Biochemist: The target is ribonuclease P protein component 2 from Candidatus Bathyarchaeota archaeon: MCDKEGGGLPRRVRRRYIAVKIDSNQAIKKEEVFYAIWDSILKMFGEYGASQTDLRLIDYDSENRQAILRCSHDALPLVKASIPCVTRIGGGAAAIHIQLVSGTLNSLRRKLTKQTKKSNSAMPR

The starting minibinder is: SPEEIERQKEEILRKMKEDAAAILEALEEADAAGSPALRRRTIERYLRKFQALYDEYERVKAQ

A model of the two together, with the target as the first chain:
């Protein structure tokens, strides 16, 4: 049906990818990371602001305490402000640090791999 | 009017984004100073400001 004639695609919501590092003295599960950030957004910006973020957890590396989040471009400032305001995860004290922000997942992962490749080449025991 | 209500919602989101940029700058300053107390006070100050904006949004939505 729909050919790729000049039908005028609407400008789609752009997405941003955020790599974060989690600082805690306890093991942290991926859902605990997501909920901590989500709760911070709700506390700061309410349901309206939170609904604008389209926040997703894309990846979580529990060994390196890194997560990749996705959000809408238009709400990136809200997400960026909420992440450093997290002070607890899973009932324990924690901090979440923004490492990188990118418009594409591939670019973000390339930069992250470059930063962590030596730690991943060791034979852990 | 529905158009005015939608415009008011968009303006509240715009204000939230401006305040989000301001808190990021303030948190960077607190972290550079090495002051956990300043960081905590900054977070508390902005949480109160954001709560006021959220209350305004709820008022607009209830129209």
């Amino acid at each position: 049906m729909c050919d790729k004639e000049g039908g005028g695609l609407p400008r789609r919501v752009r997405r941003r990818y955020i790599a974060v590092k989690i600082d805690s003295n306890q093991a942290i599960k991926k859902e605990e990371v997501f909920y901590a950030i989500w709760d911070s957004i709700l506390k700061m910006f309410g349901e309206y602001g939170a609904s604008q973020t389209d926040l997703r957890l894309i990846d979580y590396d529990s060994e390196n305490r890194q997560a990749i989040l996705r959000c809408s471009h238009d709400a990136l400032p809200l997400v960026k402000a909420s992440i450093p305001c997290v002070t607890r995860i899973g009932g324990g004290a924690a901090a979440i640090h923004i490492q990188l922000v990118s418009g594409t997942l591939n670019s973000l992962r390339r930069k992250l791999t470059k930063q962590t490749k030596k730690s991943n080449s060791a034979m852990p025991r | 009017s529905p158009e005015e209500i939608e415009r008011q919602k968009e303006e509240i989101l715009r204000k939230m984004k401006e305040d989000a940029a301001a808190i990021l700058e303030a948190l960077e300053e607190a972290d550079a100073a090495g002051s956990p107390a300043l960081r905590r006070r900054t977070i508390e100050r902005y949480l109160r400001k954001f709560q006021a904006l959220y209350d305004e949004y709820e008022r607009v939505k209830a129209q």

Structural biologist: All the structures and binding changes here are computational predictions, not observations.

Biochemist: Is the binder replacement L27E an upgrade?

Structural biologist: No, a predicted downgrade. L27, in the binder's first helix, rests against target P84, while the variant has no reliable pose. A charged glutamate probably suits that nonpolar ring poorly. The starting design remains our reference, the best so far.

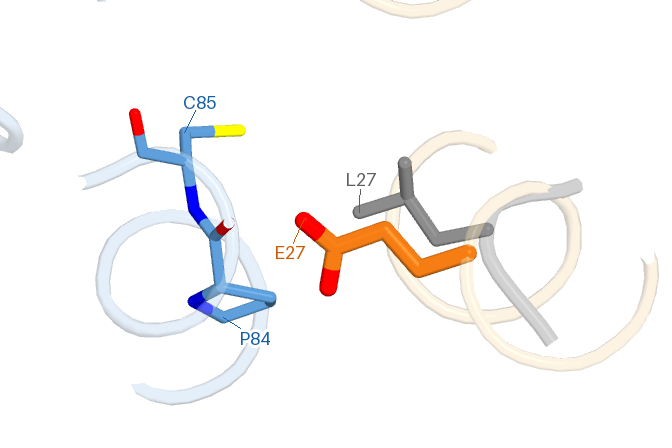
L27E overlaid on the reference pose, with the old side chain gray, the new one orange, and target P84 and C85 blue. In every panel, a dashed line is a polar contact in that particular model; a bond that most other predictions lack is treated as absent in the text.

Biochemist: Does the F50I variant retain, exceed or fall short of the reference's predicted binding?

Structural biologist: It falls short. F50, in the binder's second helix, lies against target M44 and F45; with isoleucine, the binder's placement is uncertain. The smaller, branched side chain may cover that hydrophobic patch less well.

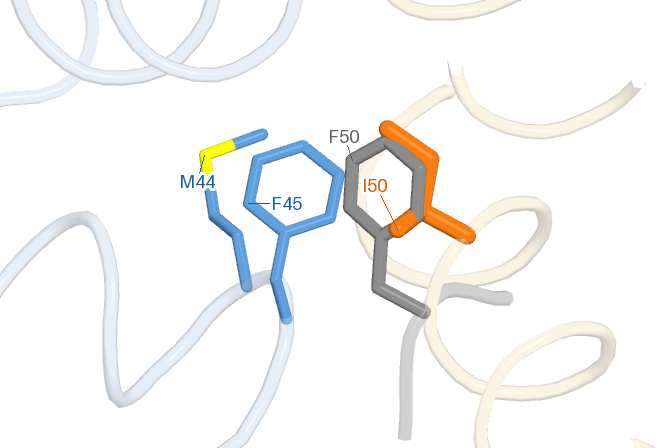
F50I beside target M44 and F45.

Biochemist: Does M16V strengthen the binder's modelled hold?

Structural biologist: No, predicted binding gets weaker. M16 reaches from the first helix to target F45. Valine yields no dependable pose, perhaps because it is too short to span the gap.

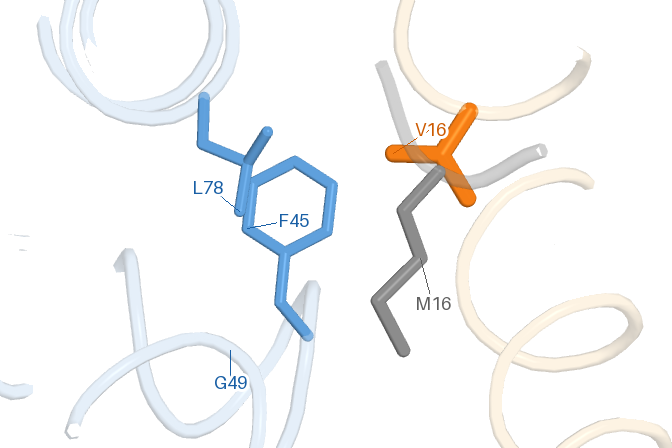
M16V with target F45, G49 and L78.

Biochemist: Does M16F gain or lose predicted affinity against the reference?

Structural biologist: It loses predicted affinity, and the model cannot place it confidently. Since both valine and a rigid ring do worse, methionine's flexible reach may be what suits target F45.

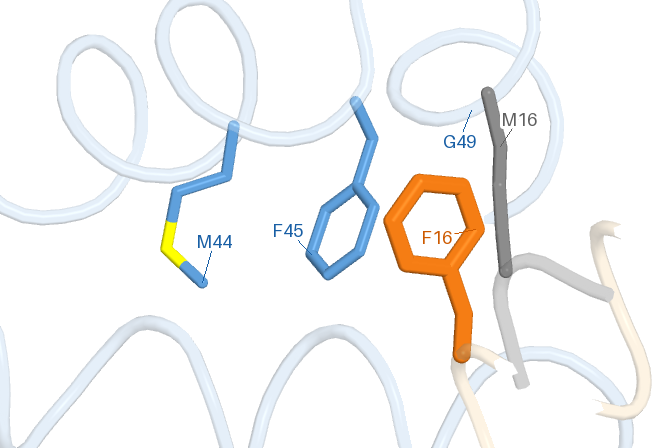
M16F with target M44, F45 and G49.

Biochemist: Does I43V make the binder less effective in the model?

Structural biologist: Yes, less effective. I43, on the second helix, meets target C85, and trimming it by one carbon leaves the pose unresolved. Isoleucine's extra nonpolar bulk may support this contact or the binder's own packing.

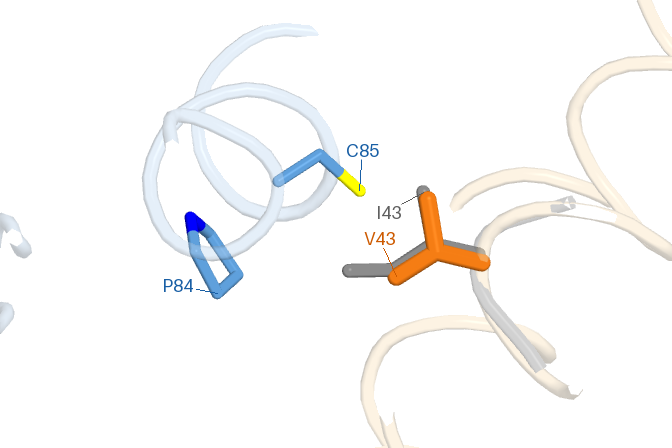
I43V overlaid on the reference pose, near target P84 and C85.

Biochemist: Is A20E an upgrade?

Structural biologist: No, a computed downgrade. A20, on the first helix, nestles against target F45 and P77. Glutamate gives no trustworthy arrangement, plausibly because it brings bulk and charge into a tight, nonpolar space.

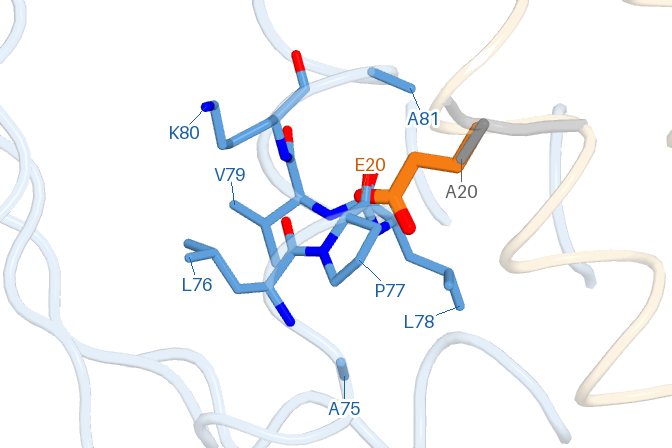
A20E overlaid on the reference pose, along target A75 through A81.

Biochemist: Does K17R retain, exceed or fall short of the reference's modelled binding?

Structural biologist: It falls short. K17, on the first helix, hydrogen-bonds to the backbone of target D74 and leans on target L78. Arginine keeps the charge, yet its pose is uncertain, suggesting that shape or hydrogen-bond geometry matters.

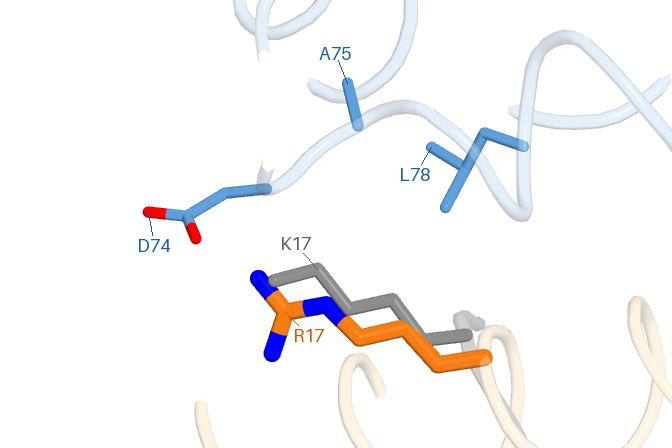
K17R near target D74, A75 and L78.

Biochemist: Does I23F strengthen the predicted hold on the target?

Structural biologist: Yes, it greatly strengthens predicted binding. I23, on the first helix, touches target A81, whereas phenylalanine reaches both A81 and C85, although binder I43 gives up its packing against C85. The ring seems to fill this nonpolar patch better. This variant becomes the reference.

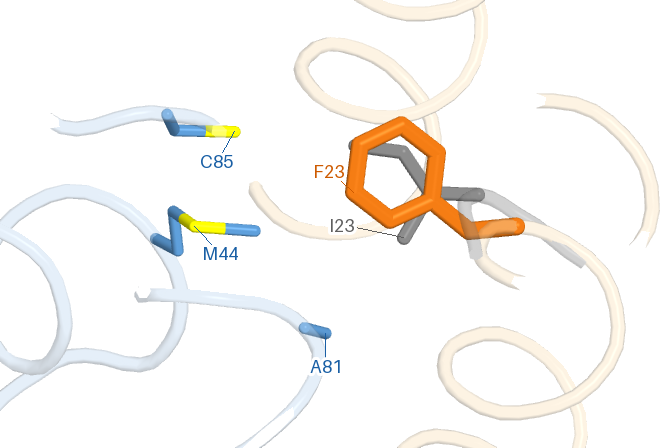
I23F with target M44, A81 and C85.

Biochemist: Does F50L gain or lose computed affinity against that reference?

Structural biologist: It loses computed affinity. Leucine still meets target M44 and F45, but other contacts shift: binder F23 picks up target P84, and binder Y46 picks up target M44 and A81, while binder K9 loses a backbone hydrogen bond to target Y48. The ring at position 50 may help seat the whole binder.

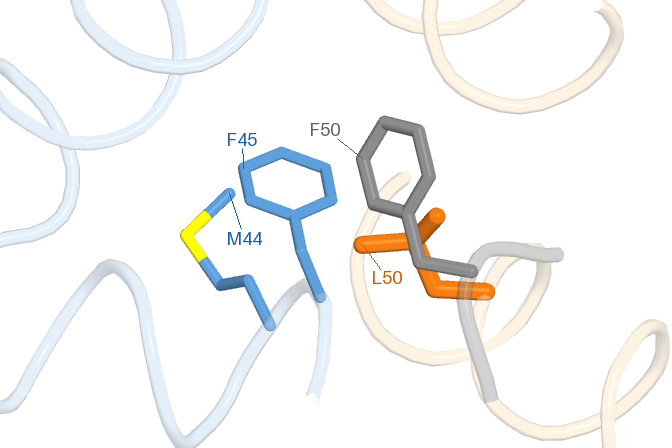
F50L beside target M44 and F45.

Biochemist: With F23 in place, does F50I render the binder less effective?

Structural biologist: Yes, it is predicted to be less effective. Isoleucine keeps target M44 and F45 as partners, with the same shifts as leucine, and binder K17 also leaves target P77. Added contacts elsewhere apparently cannot compensate for the missing ring.

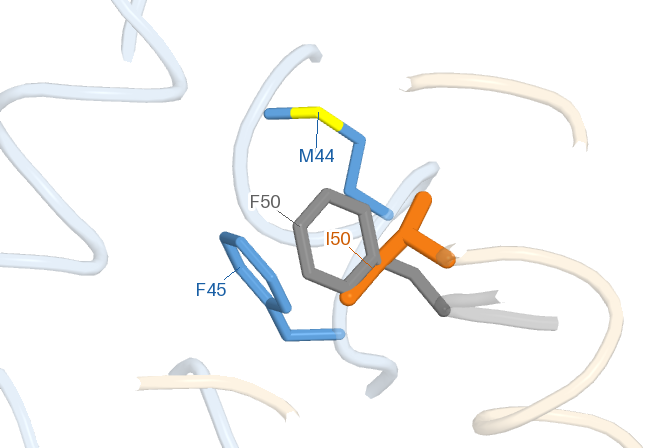
F50I with target M44 and F45.

Biochemist: Is Y54M an upgrade?

Structural biologist: Yes, a predicted upgrade. Y54, on the second helix, packs only against G46 in a target loop. Methionine lies along target K43, M44, F45 and G46, probably because a flexible chain follows this surface better than a stiff ring. The reference now carries I23F and Y54M.

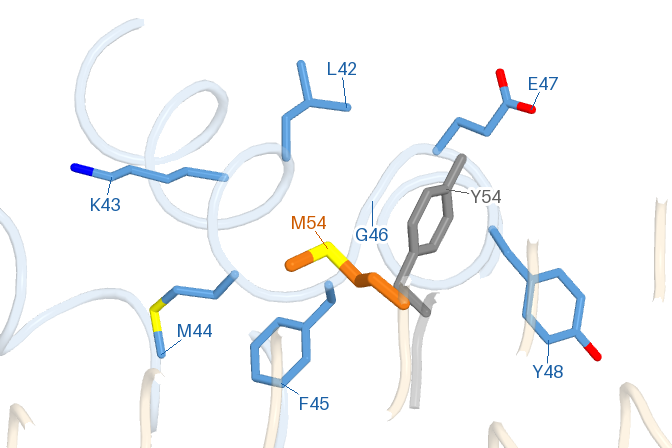
Y54M along target L42 through Y48.

Biochemist: On this background, does F50I retain, exceed or fall short of the reference's predicted binding?

Structural biologist: It falls far short. Position 50 still touches target M44 and F45, and binder F23 and Y46 gain the same contacts as before. However, the hydrogen bond from binder K9 to target Y48 disappears, and binder A20 parts from target L78. Again, phenylalanine seems to matter for overall seating.

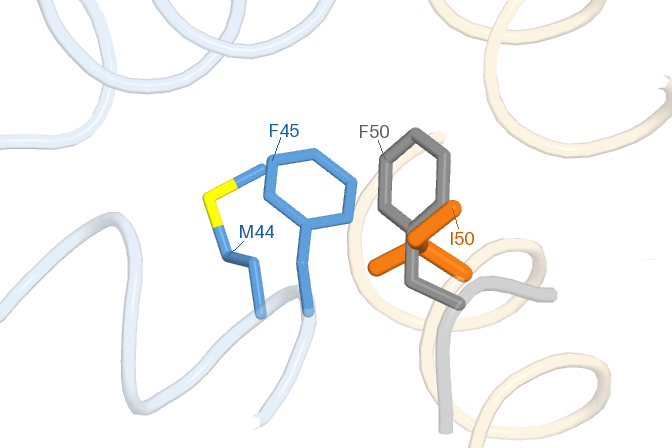
F50I next to target M44 and F45.

Biochemist: Does I43K strengthen the modelled grip?

Structural biologist: No, predicted binding gets much weaker. Binder I43 now only grazes target C85, and lysine leaves no convincing pose. So faint a contact doesn't explain the drop; together with the valine result, it suggests a need for isoleucine's nonpolar shape, possibly within the binder's fold.

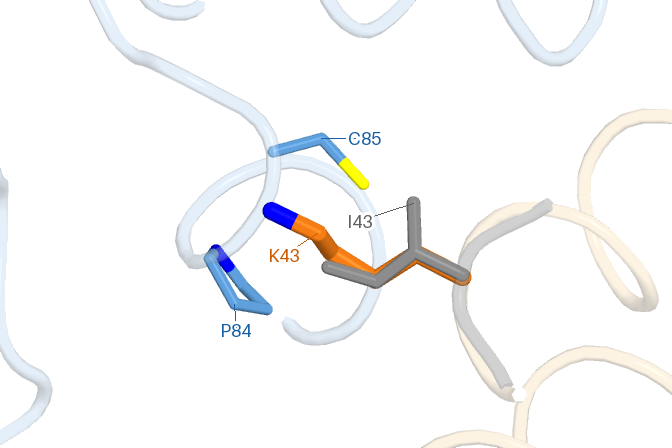
I43K overlaid on the reference pose, near target P84 and C85.

Biochemist: Does the E10Q variant gain or lose expected affinity?

Structural biologist: Neither; predicted affinity is roughly conserved. Glutamate and glutamine at this first-helix position both just brush target Y48, so the charge seems to matter little. The reference keeps E10.

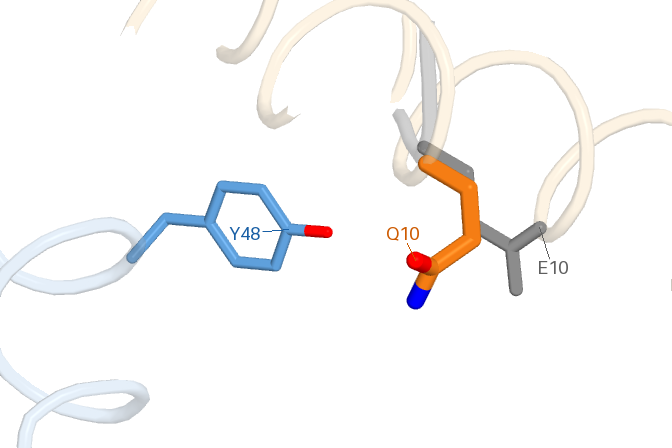
E10Q beside target Y48.

Biochemist: Does A20W render the binder less effective in the model?

Structural biologist: Yes, far less effective. In the reference, binder A20 tucks against target P77 and L78, while the tryptophan variant cannot be placed reliably. As with glutamate, lack of room is a likely cause.

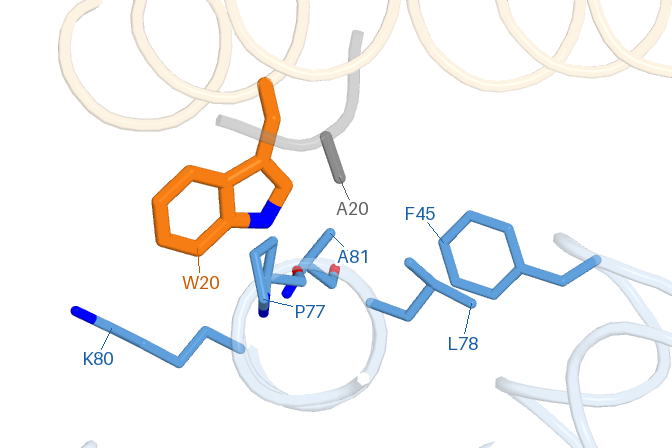
A20W among target F45, P77, L78, K80 and A81.

Biochemist: Is F23L an upgrade?

Structural biologist: No, more of a predicted sidegrade. Binder F23 presses on target A81 and C85, whereas leucine merely skims those and target M44. Meanwhile, binder A20 regains target F45, binder I43 regains target C85, and binder R39 hydrogen-bonds to the backbone of target P84. These may offset the looser fit, so an aromatic ring appears optional here. The reference keeps F23.

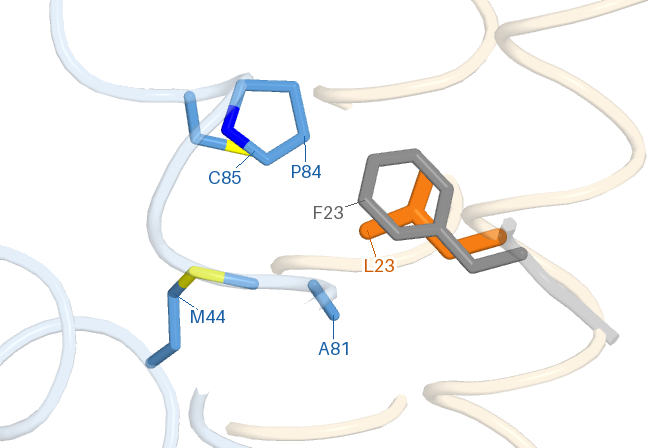
F23L with target M44, A81, P84 and C85.

Biochemist: Which design is best overall?

Structural biologist: The one carrying I23F and Y54M, predicted to bind far better than the start: SPEEIERQKEEILRKMKEDAAAFLEALEEADAAGSPALRRRTIERYLRKFQALMDEYERVKAQ

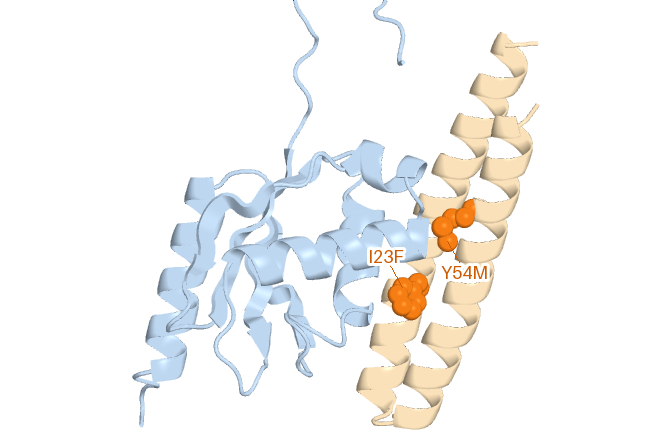
The final complex, with the target pale blue, the binder pale orange, and the I23F and Y54M side chains as orange spheres.

Biochemist: What does this target want from a binder?

Structural biologist: The predictions favor a mostly hydrophobic face across two helices. On the first, they favor flexible M16 against target F45, small A20 against target P77 and L78, phenylalanine or leucine at 23 near target A81 and C85, and nonpolar L27 on target P84. Binder K17 adds a hydrogen bond to the backbone of target D74.

On the second, they favor isoleucine at 43, aromatic F50 against target M44 and F45, and pliable M54 along target K43 through G46. Binder K9, L13 and Y57 meet target Y48, while binder L24 and L47 add packing, though no variant tests these positions.

They argue against negative charge at binder position 27, bulk at 20, valine or lysine at 43, and valine or phenylalanine at 16. Even mild-looking replacements, such as arginine at 17 or leucine or isoleucine at 50, weaken predicted binding.